Substitutions in an antibody Fv against a DUF1580 domain-containing protein

A leucine in a helix near the target's N terminus lay where the antibody's heavy chain (HC) and light chain (LC) could both reach it. The target was a DUF1580 domain-containing protein from Pirellulaceae. Every structure and binding outcome here came from prediction, and none was measured.

Target sequence: MKSTDLLTEDILTMSQAAKELPNRPNVSTLWRWANRGLKGKKLETLRIGGRNTVTSRQALTRFLDAINE

Starting Fv: VH: EVQLLESGGGLVQPGGSLRLSCAASGFTFSDNVMSWVRQAPGKGLEWVSAILDDGSQTYYADSVKGRFTISRDNSKNTLYLQMNSLRAEDTAVYYCARLDVTKGYPFDLWGRGTLVTVSS VL: QSVLTQPPSVSAAPGQKVTISCSGSSSNIGYVSVSWYQQLPGTAPKLLIYDNSKRPSGIPDRFSGSKSGTSATLGITGLQTGDEADYYCGTGDSSLKAKVFGGGTKLTVL

This is the structural model for those sequences.
Amino acid sequence: MKSTDLLTEDILTMSQAAKELPNRPNVSTLWRWANRGLKGKKLETLRIGGRNTVTSRQALTRFLDAINE
Amino acid sequence: EVQLLESGGGLVQPGGSLRLSCAASGFTFSDNVMSWVRQAPGKGLEWVSAILDDGSQTYYADSVKGRFTISRDNSKNTLYLQMNSLRAEDTAVYYCARLDVTKGYPFDLWGRGTLVTVSS
Amino acid sequence: QSVLTQPPSVSAAPGQKVTISCSGSSSNIGYVSVSWYQQLPGTAPKLLIYDNSKRPSGIPDRFSGSKSGTSATLGITGLQTGDEADYYCGTGDSSLKAKVFGGGTKLTVL
Repeated sequence: MKSTDLLTEDILTMSQAAKELPNRPNVSTLWRWANRGLKGKKLETLRIGGRNTVTSRQALTRFLDAINE
Repeated sequence: EVQLLESGGGLVQPGGSLRLSCAASGFTFSDNVMSWVRQAPGKGLEWVSAILDDGSQTYYADSVKGRFTISRDNSKNTLYLQMNSLRAEDTAVYYCARLDVTKGYPFDLWGRGTLVTVSS
Repeated sequence: QSVLTQPPSVSAAPGQKVTISCSGSSSNIGYVSVSWYQQLPGTAPKLLIYDNSKRPSGIPDRFSGSKSGTSATLGITGLQTGDEADYYCGTGDSSLKAKVFGGGTKLTVL
């Protein structure tokens, strides 16, 4: 389970998050960022019960900023 | 018909306790993040608390932390707010509200509210 | 006391246009999208605008929303007497780790 920040941010499904990126990567890329990470950073997520994992617009920005230091 | 119906409001003395309930119908309650929002008479809206769809995480405004407890019973489609150590400033109409994940968690469904009055 | 600042009241004649402002900071409006709520007299709030500018189903397009920097604006055109209500902006705040609202704006249609 990820941070309470996601509840107070702009929640996106993983599919919505992929569509907001300029390159529109496959959603599987975002799942890889969440599960395995990239450059030692993981995309923050929140699991909604036993349902889909979500992220946030702000979490996506934090992740991209972190990997591009 | 999709609706939320709050109950349990009333008059209580400072330092007292009260438990609010919110009955949900017309949608899958167990799929939804729920919240309490209050409105003091003649005043604006104030967020109070939220709870994830499975109850695994709870969130509170600083003004109520340690005094209020949000909970849910998904088998009864009911949201609760246990309010302890009540103060005059807790006097408000308490709304039950649903947060819609598909819209980035705005409050997309509201009950009609229940009045809590904290007074000597 | 509200984290977001709204004018206490605005008024205009039927058929006219009005805007309602909502001023915040970099920890809220400057960071998180804005929603707007309409509260008709004696009723619960109703979602009017989400994600800065989107309308849920059933909300007519004479209601609009926008955001620039740390400020947001609700626009209402073709004012009707039934639009008399209190209007609230809302968003998340990263510093408070909470949902926050404006103090509300009473719209009078004269």

Binder residues carry HC or LC, unprefixed residues are the target's, and numbering runs sequentially along each chain. At the start, that leucine, L7, rested against HC Y59 and HC Y105. CDR-H2 met the stretch from L46 to G49, while CDR-L1 covered the acidic loop at E9 and D10 and the helix at Q58.

LC V32->L with LC D93->S was likely detrimental to binding relative to the starting design, which remained the reference. The CDR-L1 leucine spread from E9 onto T8 and D10, while the CDR-L3 serine stayed at the margin. Hydrogen bonds from LC Y31 to R62 and LC K99 to the L7 backbone disappeared, perhaps outweighing the added packing.

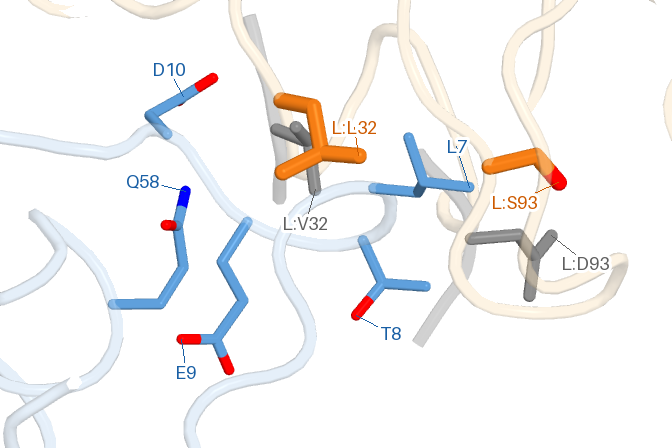
LC V32->L and LC D93->S, with old side chains in gray, new ones in orange, and target L7, T8, E9, D10 and Q58 in blue. Throughout, dashed lines are the polar contacts of just the one model drawn; the text follows the consensus of the predictions, so the two can differ.

LC V32->H, compared with the reference, produced far looser predicted binding. Valine had rested against E9, but the histidine design could not be placed reliably. A bulky polar ring may not have fitted beside this loop.

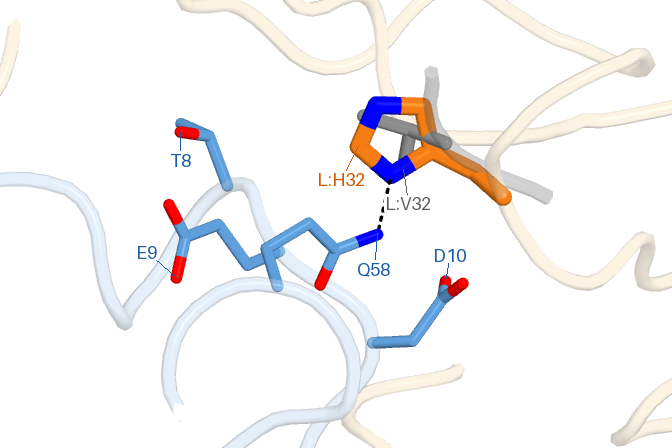
LC V32->H with target T8, E9, D10 and Q58.

Checked in silico, HC G104->A looked like an upgrade and became the reference. This CDR-H3 glycine had grazed E9 and I11, and alanine grazed only I11. The contacts did not explain the gain, though replacing a flexible glycine may have steadied the loop.

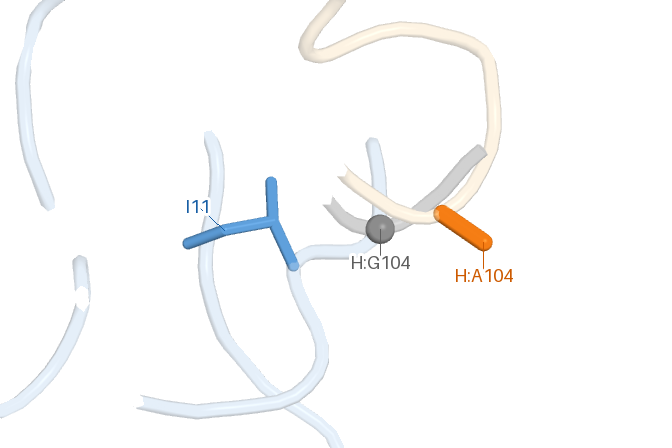
HC G104->A beside target I11.

HC V101->A with LC D51->Q was predicted to be strongly detrimental and was dropped. In CDR-H3, alanine gave up valine's hydrophobic contact with I48. In CDR-L2, glutamine removed a negative charge near D10 but also the salt bridge to R57. Either lost interaction could have mattered.

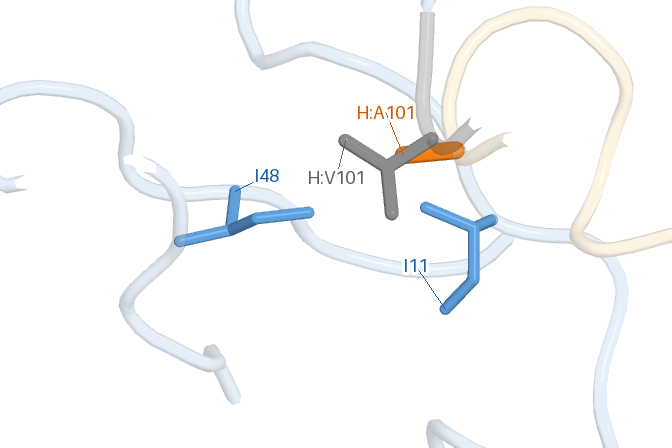
HC V101->A with target I11 and I48.

LC K99->R produced modelled binding about equivalent to the reference and was not kept. Arginine preserved this CDR-L3 position's contact with T8 and hydrogen bond to the L7 backbone. It also bonded to the E9 backbone, with no evident benefit.

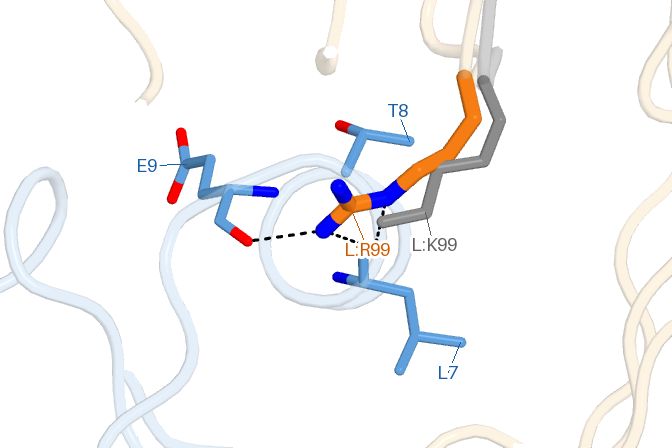
LC K99->R near target L7, T8 and E9.

In silico, LC D93->Y looked like a downgrade, so the reference stood. Aspartate had only skimmed T8, whereas tyrosine lay against D10. The pose shifted, parting HC L52 from L46 and HC Y59 from T4 and breaking the bond from LC K99 to the L7 backbone. Accommodating the ring apparently cost more than the new contacts returned.

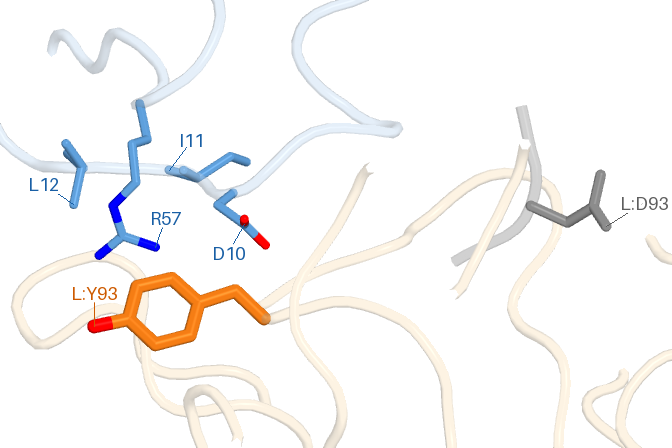
LC D93->Y with target D10, I11, L12 and R57, the old binder overlaid on the new pose.

HC Y105->N with LC A32 introduced by LC V32->A was predicted to benefit binding, and both substitutions entered the reference. In CDR-H3, tyrosine's packing against L7 gave way to an asparagine that hydrogen-bonded to the L7 backbone and touched I11. The alanine withdrew from E9, and neighbouring LC Y31 gained packing and a hydrogen bond there while losing its bond to R62. The smaller side chain may have made room for LC Y31, but neither substitution was tested alone.

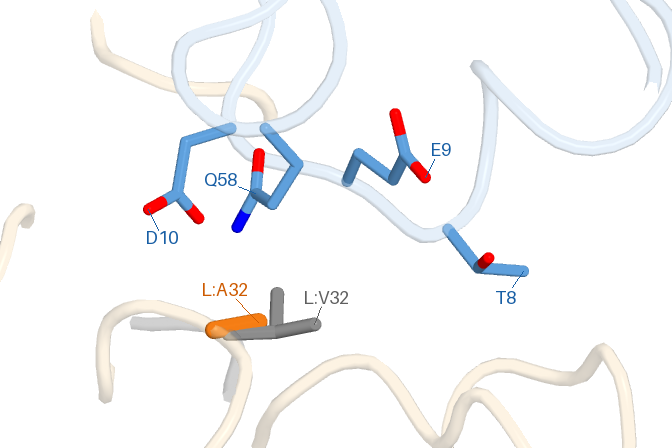
LC V32->A with target T8, E9, D10 and Q58.

HC L52->N with LC A32->I produced far looser computed binding and was discarded. In CDR-H2, hydrophobic contact with L46 was exchanged for a hydrogen bond to the R47 backbone. Isoleucine settled against E9, and LC Y31 lost its hold there. This again suggested crowding at LC position 32, although losing the leucine could also have hurt.

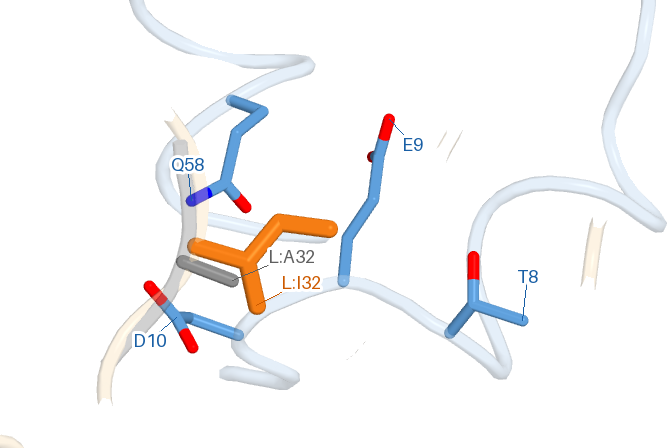
LC A32->I with target T8, E9, D10 and Q58.

Modelled alone, HC N105->I looked like a downgrade, and asparagine stayed. Isoleucine kept neither the bond to the L7 backbone nor the contact with I11, and nearby HC T102 and HC A104 let go of Q16 and D10. The amide's ability to bond to exposed backbone seemed more useful here than hydrophobicity.

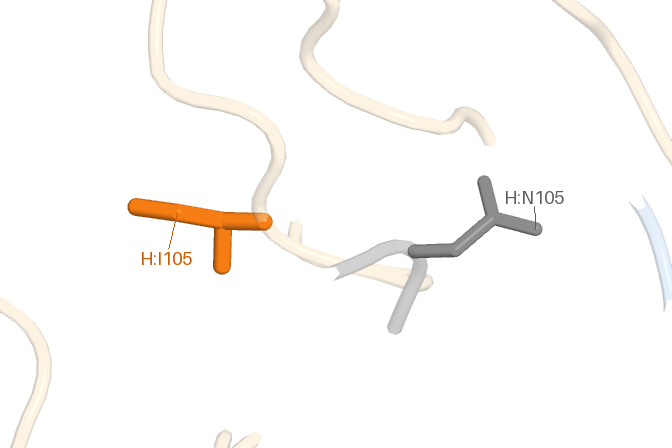
HC N105->I, the old binder overlaid on the new pose, with no target residue near enough to draw.

LC A98->G was expected to be neutral for binding and was not adopted. Alanine brushed T8 and glycine brushed L7 and T8, suggesting that this CDR-L3 methyl group contributed little.

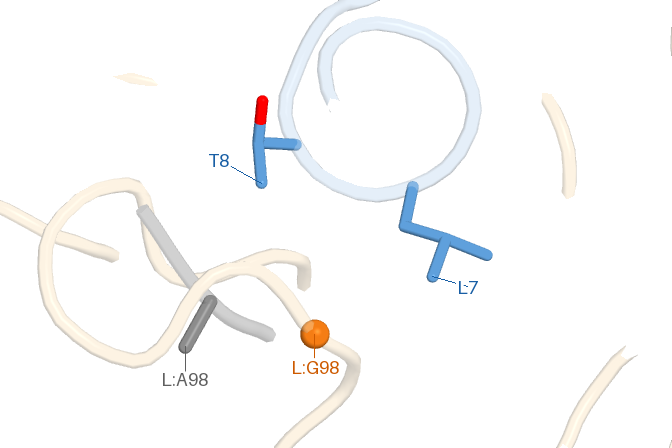
LC A98->G near target L7 and T8.

HC D53->R with HC Y59->T, both in CDR-H2, produced looser predicted binding, leaving the reference unchanged. Arginine stayed against I48 and traded aspartate's bond to the G49 backbone for a backbone-to-backbone bond with I48. Threonine still reached L7 but lost T4. The smaller surface or the charge reversal could have been responsible.

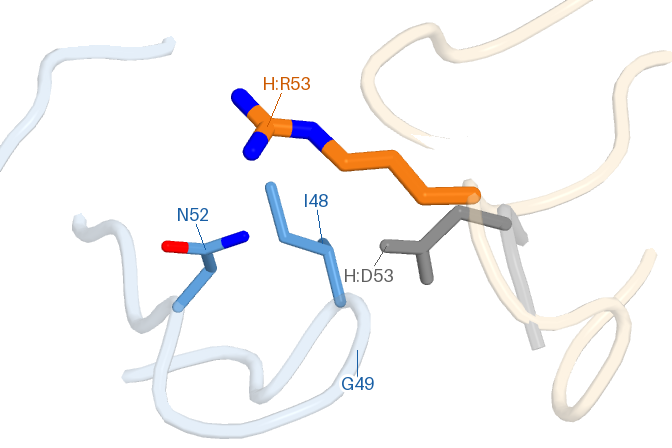
HC D53->R with target I48, G49 and N52.

Checked in silico, HC Y59->F looked like a wash, so tyrosine remained. Phenylalanine kept T4 and L7 and extended to S3 and L6. The aromatic ring, more than the hydroxyl, appeared to do the work against this helix.

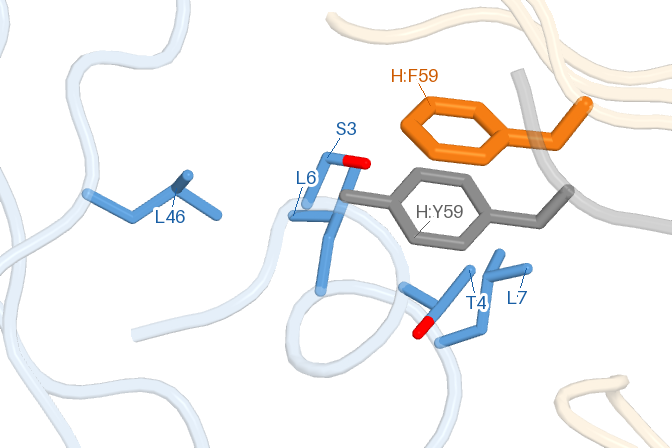
HC Y59->F with target S3, T4, L6, L7 and L46.

HC L99->S was predicted to be highly detrimental and was set aside. This CDR-H3 leucine had nestled against L7, while serine made no lasting contact. A short polar group probably left the target's leucine poorly buried.

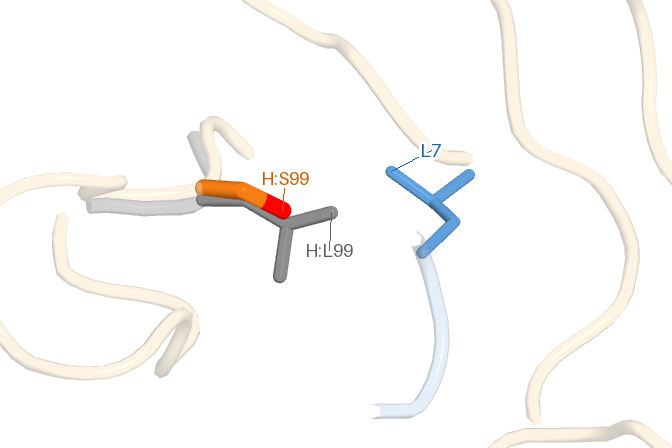
HC L99->S beside target L7.

HC N105->L with LC Y31->W produced much looser modelled binding and was not carried forward. Leucine, like isoleucine before it, lost the L7 backbone bond and the I11 contact. Tryptophan kept the Q58 interactions and covered T8 and E9, but lacked tyrosine's hydrogen bond to E9. The pose also moved, and the effects could not be separated.

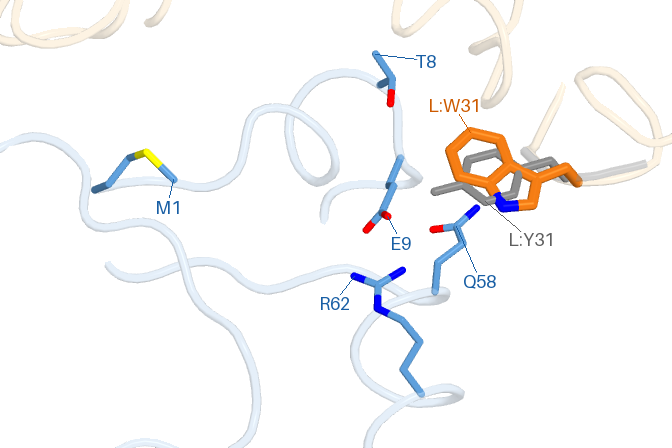
LC Y31->W with target M1, T8, E9, Q58 and R62.

In silico, HC D53->N looked like an upgrade and joined the reference. Aspartate had touched I48 and bonded to the G49 backbone. Asparagine lay against both and paired its own backbone with that of I48. A neutral group of similar size may have settled more easily on this strand, since burying a charge is costly. The earlier arginine design had the same backbone bond, so that bond alone did not guarantee a gain.

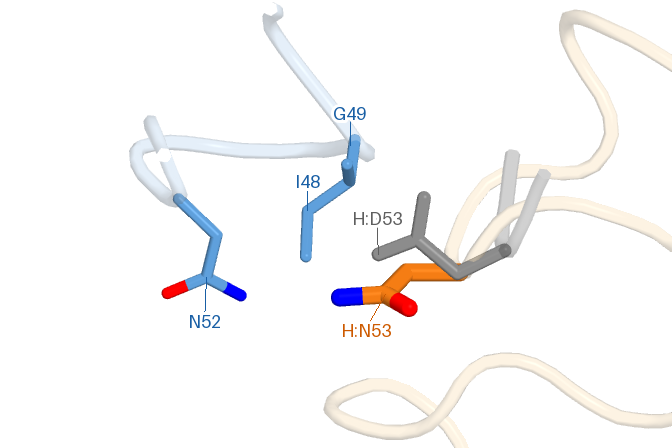
HC D53->N with target I48, G49 and N52.

HC L52->W with LC S94->Q was expected to be very detrimental to binding, and the reference held. Leucine had by now been resting on I48, and tryptophan added L6, L7 and L46. The CDR-L3 glutamine, like serine, hardly met T8. HC Y59 lost L6, and HC N105 switched its bond from the L6 backbone to that of L7, so the large indole may have crowded its neighbours.

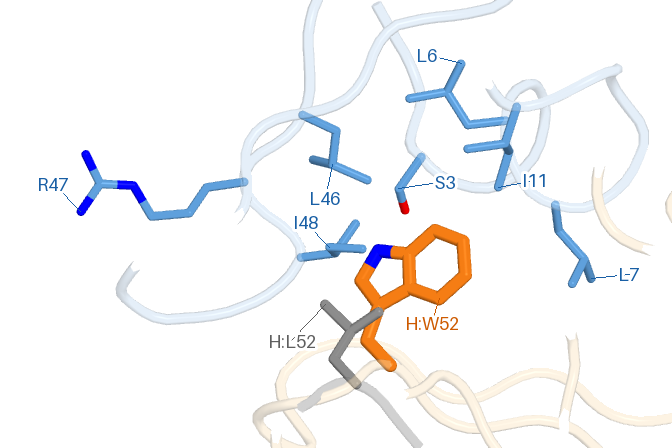
HC L52->W with target L6, L7, L46 and I48 among the surrounding residues.

LC Y31->D produced far looser predicted binding than the reference and was rejected. The backbone bond to Q58 survived, but the packing against E9 and Q58 and the hydrogen bond to E9 were lost. The new carboxylate was probably also repelled by the acidic loop.

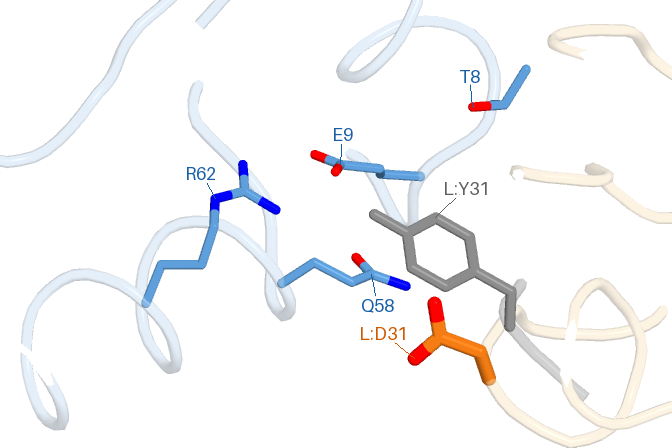
LC Y31->D with target T8, E9, Q58 and R62.

The best design carried HC D53->N, HC G104->A, HC Y105->N and LC V32->A. It was predicted to bind far better than the start, with a confidently modelled interface.

Final Fv: VH: EVQLLESGGGLVQPGGSLRLSCAASGFTFSDNVMSWVRQAPGKGLEWVSAILNDGSQTYYADSVKGRFTISRDNSKNTLYLQMNSLRAEDTAVYYCARLDVTKANPFDLWGRGTLVTVSS VL: QSVLTQPPSVSAAPGQKVTISCSGSSSNIGYASVSWYQQLPGTAPKLLIYDNSKRPSGIPDRFSGSKSGTSATLGITGLQTGDEADYYCGTGDSSLKAKVFGGGTKLTVL

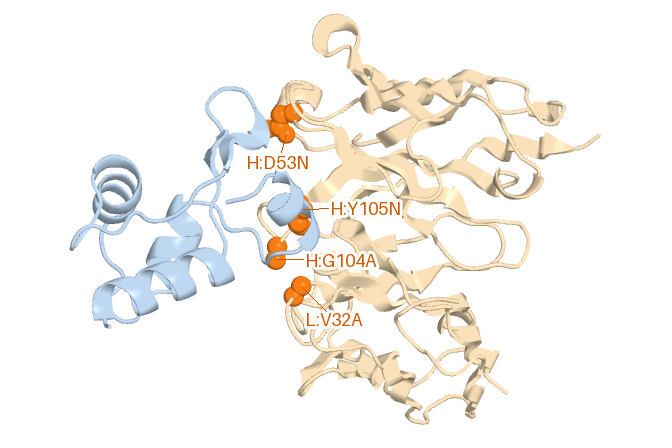
The final complex, with the target in pale blue, the binder in pale orange and the substituted side chains as orange spheres.

The predictions favored hydrophobic cover for L7, from HC L99 and an aromatic ring at HC position 59. They favored asparagine at HC position 105 to bond to that helix's backbone, with HC A104 beside it. Along the strand at I48 and G49 they preferred neutral HC N53, and at E9 and Q58 the ring and hydroxyl of LC Y31. Evidence mostly from paired substitutions also supported a small residue at LC position 32, medium aliphatic side chains at HC positions 52 and 101, and the salt bridge from LC D51 to R57.

They disfavored bulk at LC position 32, an acid at LC position 31, a small polar residue at HC position 99 and aliphatic replacements for HC N105. Large rings at LC position 93 or HC position 52 added contacts, but came with displaced neighbours and weaker predicted binding.